# Nanobody mutations against a DUF3298 domain-containing protein

Target, a DUF3298 domain-containing protein: MCSDWRCAEHDAVLPFHVAEHISREIVDAARMQLRVPLWCPWPMLPGWTVTGVAWVGDDRTRGRGSAVACSGPAPLGGAADVLLIAEEPGMGLGPRFAGLDAPDLGPLVPERMAATAAQAKVRAAGHETPMWAIDTRDDRSVYVGEAKGVWLYAVAWPASAGYVLAEHVTLHDLAEFVPNELVYGAPSPYLHGSA

Starting nanobody (numbered sequentially, not by an antibody scheme): QVQLQESGGGLVQAGGSLRLSCAASGRTFSRYVMGWFRQAPGKEREFVAAVTALGLFTYYADSVKGRFTISRDNAKNTVFLQMNSLKPEDTAVYYCAGMESGAGEFIAENFDYWGKGTQVTVSS

The predicted pose of the binder on its target:
Amino acid sequence: MCSDWRCAEHDAVLPFHVAEHISREIVDAARMQLRVPLWCPWPMLPGWTVTGVAWVGDDRTRGRGSAVACSGPAPLGGAADVLLIAEEPGMGLGPRFAGLDAPDLGPLVPERMAATAAQAKVRAAGHETPMWAIDTRDDRSVYVGEAKGVWLYAVAWPASAGYVLAEHVTLHDLAEFVPNELVYGAPSPYLHGSA
Amino acid sequence: QVQLQESGGGLVQAGGSLRLSCAASGRTFSRYVMGWFRQAPGKEREFVAAVTALGLFTYYADSVKGRFTISRDNAKNTVFLQMNSLKPEDTAVYYCAGMESGAGEFIAENFDYWGKGTQVTVSS
């Protein structure tokens, strides 16, 4: 269970759990561990599948950060991968996959974001949720917002796939229930970190 | 458990300013929408302002837009209401309140936690 998050020398570290495989049963088991949302596009975009689920936490605290990976065709060709992350401040899950060198966005980032126009919008569990683009590595696009009282990160690979979020995607919280119609695909290389 | 304690109320002349503070305690405070309500004598408690858990969104009653500013400092577990250009009709007891994120509309029935209130009196 020890991961890069967990083995930080001088910080309190929580176990990082990554499902080896993805299925309805695995998603059901993961969602029961969480105290944060488990965001997934729903209805799924055409041709898209759920490719992974992960969370940060232990039995005492439950999951304080969660991730769902999805993959599908990009409209201009090729494949795209998206990671949707919900986390309490300080978990570091979002910043890690966003390619940031810090464990969070910093205490003043919410003020700066509120002072600028959002670059995208999603509908998260029935609520309009503005999202701000974050400058990061050039191989991905990152959007950040707030939903259900915690950070919401959306990370897309390659960077050009970020437009998927700009089309007003609808997100469902799988922690509430898992739709029977979800389609599962090959495991995401991004959640395992070494791919 | 969450406990809320307001401060900063008092008497002020019309056109003046006051800053209310609300000290919150409890480990789950950071997951709450925090807000201010007010109640004038003989009136129902009414919504004034709210700020979401991370501070990204703020909401105001029409009667206070442009004059009042809500903010929060999660590192200090504190919520603020900066009240400018005060009018006699702003006279009320002001209450700090907390609502679980996603619980619904900003009506008193949806807020789980309440402070004891602080009196604001605006003289003409």
């Amino acid at each position: 269970m020890c991961s890069d998050w967990r083995c930080a020398e001088h910080d309190a570290v929580l176990p990082f759990h990554v499902a080896e495989h993805i299925s309805r049963e695995i998603v059901d088991a993961a969602r029961m561990q969480l105290r944060v949302p488990l965001w997934c596009p729903w209805p799924m975009l055409p041709g898209w599948t759920v490719t992974g689920v992960a969370w940060v936490g232990d039995d005492r605290t439950r999951g304080r950060g969660s991730a769902v990976a999805c993959s599908g065709p990009a409209p201009l060709g090729g494949a795209a991968d998206v990671l949707l992350i919900a986390e309490e401040p300080g978990m570091g899950l979002g910043p890690r996959f966003a390619g940031l060198d810090a464990p969070d966005l910093g205490p003043l980032v919410p003020e700066r974001m509120a002072a600028t126009a959002a670059q995208a919008k999603v509908r998260a569990a029935g609520h309009e949720t503005p999202m701000w683009a974050i400058d990061t590595r050039d191989d991905r696009s990152v959007y950040v917002g707030e939903a259900k009282g915690v950070w919401l990160y959306a990370v897309a690979w390659p960077a050009s796939a970020g437009y998927v979020l700009a089309e007003h995607v609808t997100l469902h919280d799988l922690a509430e229930f898992v739709p029977n119609e979800l389609v599962y695909g090959a495991p995401s290389p991004y959640l395992h970190g070494s791919a | 458990q969450v406990q809320l304690q307001e401060s900063g109320g008092g008497l002020v002349q019309a056109g003046g300013s006051l800053r209310l503070s609300c000290a919150a305690s409890g480990r789950t405070f950071s997951r709450y929408v925090m807000g201010w309500f007010r109640q004038a004598p003989g009136k129902e408690r009414e919504f004034v302002a709210a700020v979401t858990a991370l501070g990204l969104f703020t909401y105001y009653a029409d009667s206070v837009k442009g004059r009042f500013t809500i903010s929060r400092d999660n590192a200090k577990n504190t919520v603020f209401l900066q009240m400018n250009s005060l009018k006699p009709e702003d006279t009320a007891v002001y209450y700090c309140a907390g609502m679980e994120s996603g619980a619904g509309e900003f009506i008193a029935e949806n807020f789980d936690y309440w402070g004891k209130g602080t009196q604001v009196t605006v003289s003409s």

All structures and effects on binding described here were predicted by computer, and none was measured.

## T to N at position 52

The variant with T to N at position 52, in CDR2, was predicted to bind the target worse than the starting design. The nanobody's T52 had made a hydrogen bond to E146, on a strand of the target. With N52 the complex could not be modelled reliably, so there were no new contacts to compare. Asparagine can also form hydrogen bonds, but its amide lies farther from the backbone than the threonine hydroxyl and may have fitted the space poorly. The starting design remained the incumbent, the best design so far.

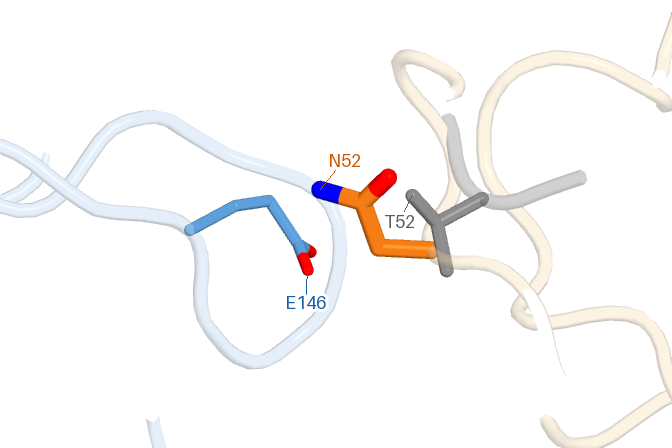
T to N at position 52, with the old side chain in gray, the new one in orange and target residue E146 in blue. In every panel, a dashed line is a polar contact in that particular model; the description keeps to bonds found in a majority of the models.

## T to S at position 52

With T to S at position 52, interaction with the target was predicted to be favoured. S52 kept the hydrogen bond to target E146. Serine offers a hydroxyl at the same reach as threonine but lacks the methyl group, so it may have made that bond with less crowding, although the contacts themselves showed no difference. This variant became the incumbent, and S52 was carried forward.

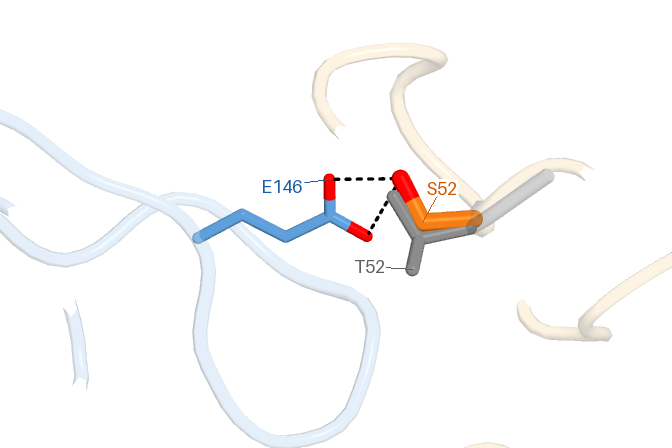
T to S at position 52, shown with target residue E146.

## S to N at position 30

Judged against the incumbent, S to N at position 30, in CDR1, conferred no appreciable change in predicted binding. S30 had only grazed target G149, and N30 did the same. The position seemed to lie at the rim of the interface, where exchanging one small polar side chain for another mattered little. The incumbent kept S30.

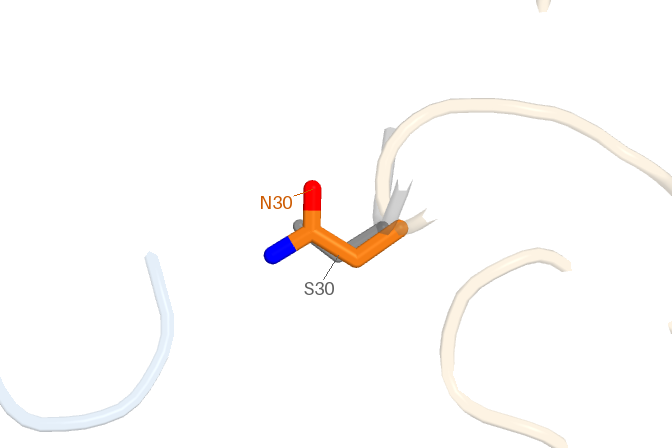
S to N at position 30, with no target residue near enough to be drawn.

## L to V at position 54

In the variant with L to V at position 54, in CDR2, the modelled association with the target was far weaker than in the incumbent. L54 had nestled against target P89, E146, V150 and W151, while its backbone made a hydrogen bond to E146. No trustworthy placement on the target emerged for the V54 variant. Valine is shorter than leucine and branches next to the backbone, so it probably could not fill this largely hydrophobic patch in the same way. The mutation was dropped.

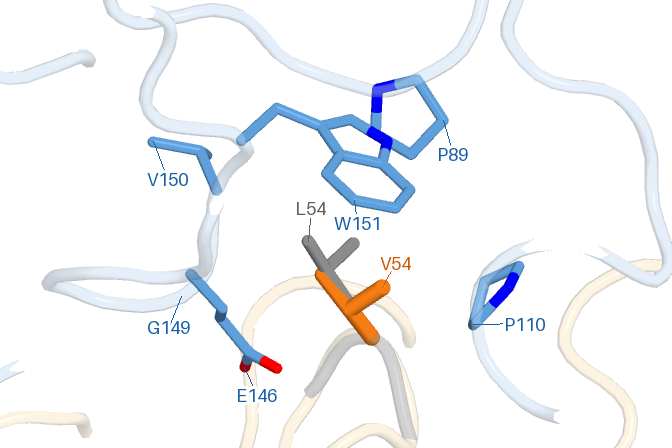
L to V at position 54, with the variant laid onto the earlier design's pose beside target P89, P110, E146, G149, V150 and W151.

## G to D at position 102

The variant with G to D at position 102, in CDR3, was predicted to bind better than the incumbent. G102 had made no lasting contact with the target, whereas D102 brushed K148 in a target loop. A carboxylate near a lysine may supply some electrostatic attraction even without a salt bridge, and replacing glycine may also have made CDR3 less flexible. So light a contact could not settle the cause. D102 joined S52 in the new incumbent.

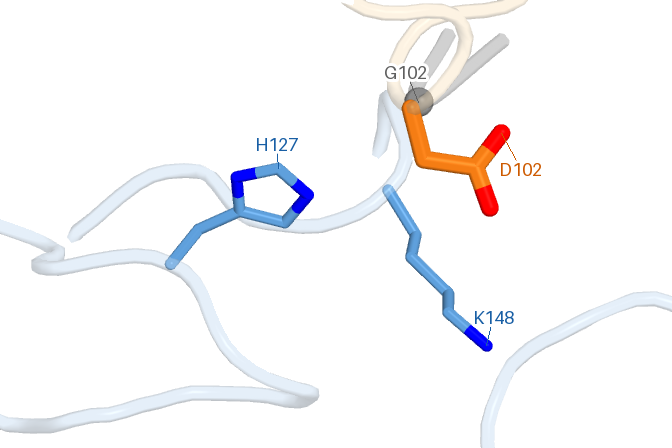
G to D at position 102, shown with target residues H127 and K148.

## F to Y at position 57

With F to Y at position 57, in CDR2, the computed interaction with the target was strongly favoured over that of the incumbent. F57 had rested against target P130 and W132. Y57 preserved this packing, extended it to target E146, and added hydrogen bonds to the target backbone at P130 and E146.

Tyrosine differs from phenylalanine only by a hydroxyl. The likely explanation was that the ring already lay near backbone polar groups of the target's strands, which the hydroxyl could engage at no cost to the hydrophobic contact. The incumbent now carried S52, Y57 and D102.

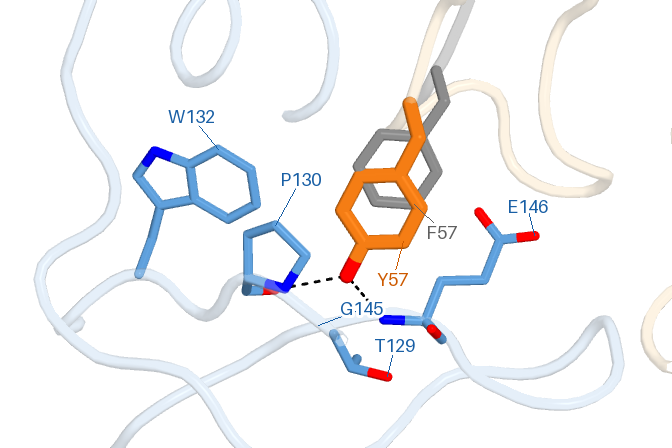
F to Y at position 57, shown with target residues T129, P130, W132, G145 and E146.

## Y to N at position 57

Compared with the incumbent, Y to N at position 57 diminished predicted binding. N57 still touched target P130 and bonded to the backbone of target E146, but it lost the packing against W132 and E146 and the hydrogen bond to P130.

Elsewhere, the backbones of nanobody G55 and L56 gained hydrogen bonds to target E146, while nanobody R31 lost its bonds to the backbone of target R35 and K148 and its contact with target V150. A polar group without the aromatic ring was apparently not enough to match tyrosine. Y57 stayed.

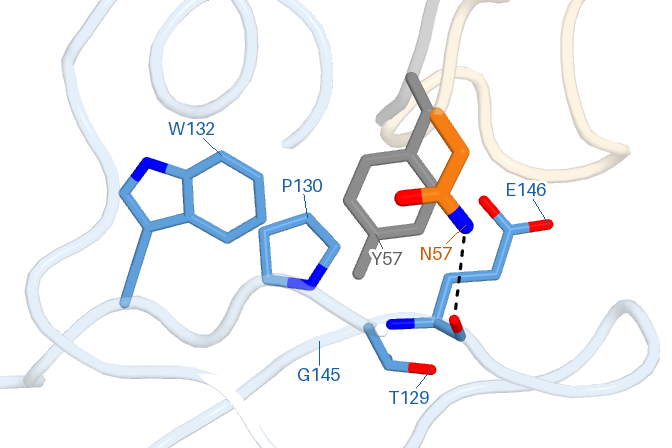
Y to N at position 57, shown with target residues T129, P130, W132, G145 and E146.

## S to K at position 101

In the variant with S to K at position 101, in CDR3, binding was predicted to be weaker than in the incumbent. S101 had lain against target K148, but K101 found no stable partner. Its neighbour D102, which in the incumbent packed against target K148 and sat near the like-charged target E176, left both and touched target H127 instead. Nanobody L56 lost contact with target W151 and gained a backbone hydrogen bond to target E146.

A long, positive side chain beside the target's own lysine may have displaced this part of CDR3 through bulk, repulsion or both. The incumbent was unchanged.

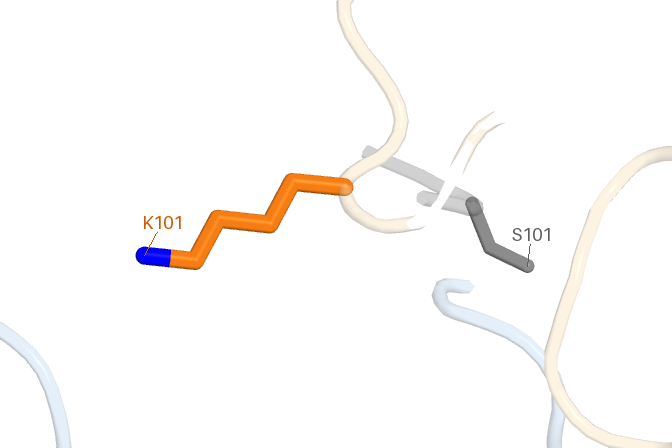
S to K at position 101, with the old binder laid onto the new pose and no target residue near enough to be drawn.

## A to M at position 53

The variant with A to M at position 53, in CDR2, was predicted to bind far worse than the incumbent. Locally little changed: like A53, M53 made a backbone hydrogen bond to target E146 and sat against target G149. Nanobody L54 even gained a contact with that glycine, and nanobody L56 a backbone bond to the glutamate.

The losses fell on nanobody R31, which gave up its salt bridge with target E88 and its hydrogen bonds to the backbone of target R35 and K148. This suggested that a longer side chain at position 53 could be accommodated only by disturbing the nearby CDR1 arginine. A53 was retained.

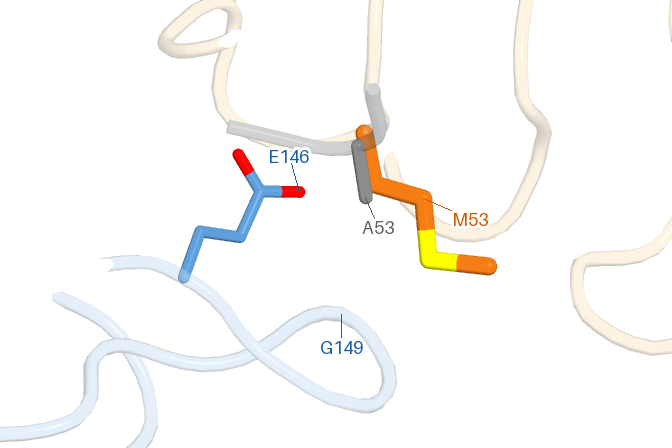
A to M at position 53, shown with target residues E146 and G149.

## L to F at position 54

With L to F at position 54, the modelled interaction was heavily disfavoured relative to the incumbent. F54 kept the leucine's contacts with target P89, E146, V150 and W151, including the backbone hydrogen bond, and also reached target G149. Nanobody R31, however, lost its packing against target V150 and came close to target R35, another positive residue. Nanobody D102 was no longer near target E176.

These shifts did not fully explain so large a loss. The rigid ring may have been too bulky for the patch, which, together with the valine result, pointed to a need for leucine's size and shape. The incumbent kept L54.

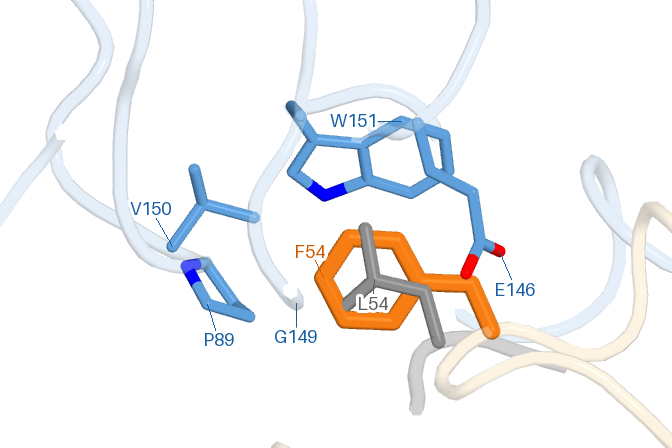
L to F at position 54, shown with target residues P89, E146, G149, V150 and W151.

## R to H at position 31

Judged against the incumbent, R to H at position 31, in CDR1, conferred poorer predicted binding. R31 had formed a salt bridge with target E88, donated hydrogen bonds to the backbone of target R35 and K148, and lain along target G149 and V150. H31 made no persistent contact at all. Histidine is shorter and mostly uncharged at neutral pH, so it presumably could replace neither the reach of arginine nor its charged guanidinium group. The mutation was not kept.

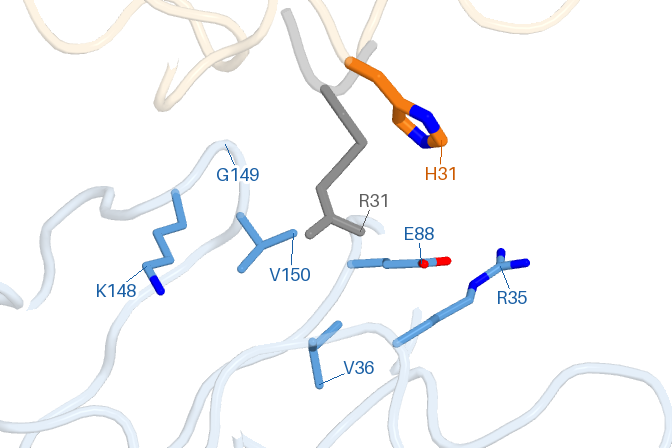
R to H at position 31, shown with target residues R35, V36, E88, K148, G149 and V150.

## A to E at position 53

In the variant with A to E at position 53, the computed hold on the target was far weaker than in the incumbent. E53 retained the backbone hydrogen bond to target E146 and the contact with target G149, but brought its own negative charge close to that of E146. As with methionine, nanobody L54 gained contact with target G149 and nanobody L56 a backbone bond to target E146. Nanobody R31 lost its bonds to the backbone of target R35 and K148, along with its packing against target V150.

Charge repulsion may have contributed, but uncharged methionine had also fared far worse than alanine, making size the likelier shared cause. A53 stayed in place.

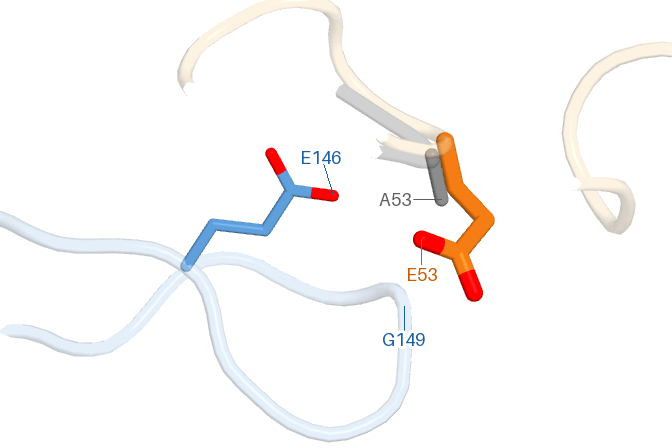
A to E at position 53, shown with target residues E146 and G149.

## D to L at position 102

The variant with D to L at position 102 was predicted to bind worse than the incumbent. D102 had packed against target K148 while lying near the negative target E176. L102 kept the lysine contact, removed the like-charge pairing, and added both packing and a backbone hydrogen bond to target H127. On paper this looked like an improvement, so the contacts did not explain the result. Possibly a negative charge near target K148 was worth more than the added hydrophobic surface. D102 was retained.

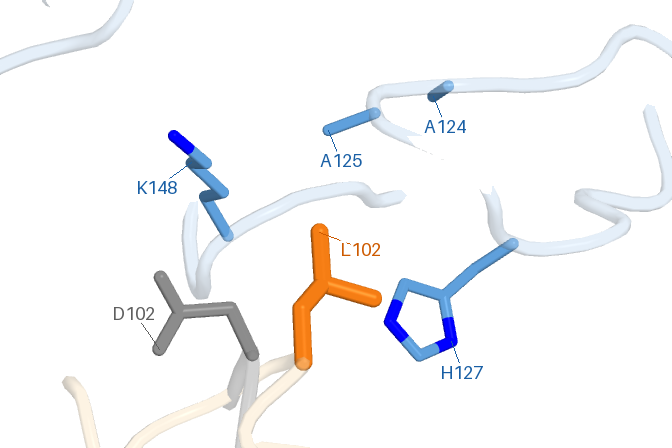
D to L at position 102, shown with target residues A124, A125, H127 and K148.

## S to Y at position 101

With S to Y at position 101, interaction with the target was predicted to be disfavoured relative to the incumbent. Y101 rested against target K148, as serine had. However, nanobody D102 lost its own contact with that lysine and its proximity to target E176, and nanobody R31 lost the salt bridge with target E88. Both lysine and tyrosine at position 101 had thus drawn D102 away from target K148, suggesting that a large side chain fitted poorly here whether charged or not. The incumbent kept S101.

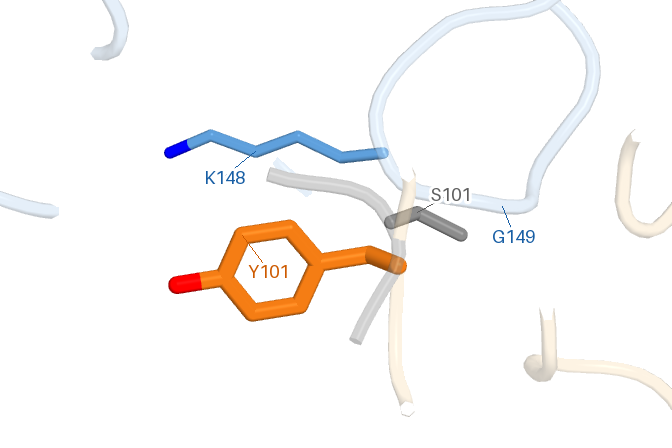
S to Y at position 101, shown with target residues K148 and G149.

## D to T at position 102

Set against the incumbent, D to T at position 102 reduced predicted binding. T102 still packed against target K148 and no longer placed a negative charge near target E176. Threonine is polar and close to aspartate in size but, like leucine, is neutral. The results at this position were therefore consistent with attraction to the target's lysine outweighing repulsion from its glutamate, although no salt bridge appeared to confirm this. The mutation was dropped.

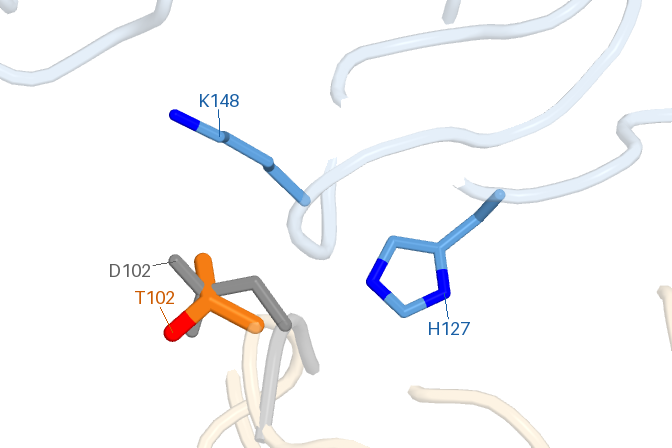
D to T at position 102, shown with target residues H127 and K148.

## The final design: T to S at 52, F to Y at 57 and G to D at 102

The best design overall combined T to S at position 52, F to Y at position 57 and G to D at position 102. It was predicted to bind far better than the starting nanobody, and its interface was modelled with confidence.

Final sequence: QVQLQESGGGLVQAGGSLRLSCAASGRTFSRYVMGWFRQAPGKEREFVAAVSALGLYTYYADSVKGRFTISRDNAKNTVFLQMNSLKPEDTAVYYCAGMESDAGEFIAENFDYWGKGTQVTVSS

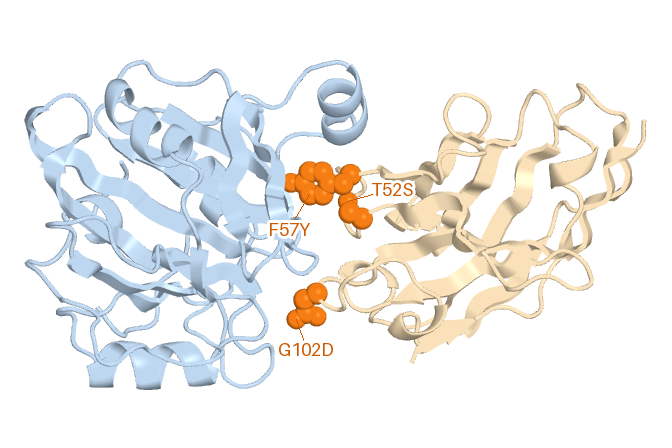
The whole final complex, with the target in pale blue, the nanobody in pale orange and the side chains that differ from the start as orange spheres.

## What the target wanted from a binder

The predictions favoured an interface centred on CDR2, gathered around target E146 and the hydrophobic residues nearby. Among the side chains tried, they preferred a small hydroxyl-bearing serine at nanobody position 52, a compact alanine at 53, and leucine at 54 against target P89, V150 and W151. At 57 they preferred tyrosine, which combined ring packing on target P130 and W132 with hydrogen bonds to the target backbone and gave the largest predicted gain. Nanobody L56 also packed into the site but was never varied.

Outside CDR2, the predictions favoured arginine at nanobody position 31 to reach target E88 and the neighbouring loop backbones, and a small serine at 101 with an acidic aspartate at 102 beside target K148. Position 30 accepted either serine or asparagine.

They weighed most heavily against long side chains at 53 and a smaller or bulkier replacement for leucine at 54. They also disfavoured asparagine at 52 or 57, histidine at 31, large residues at 101 and neutral ones at 102. Several poorer variants kept their local contacts while loosening those of nanobody R31, so the favoured mutations appeared to be modest ones that left this arginine undisturbed.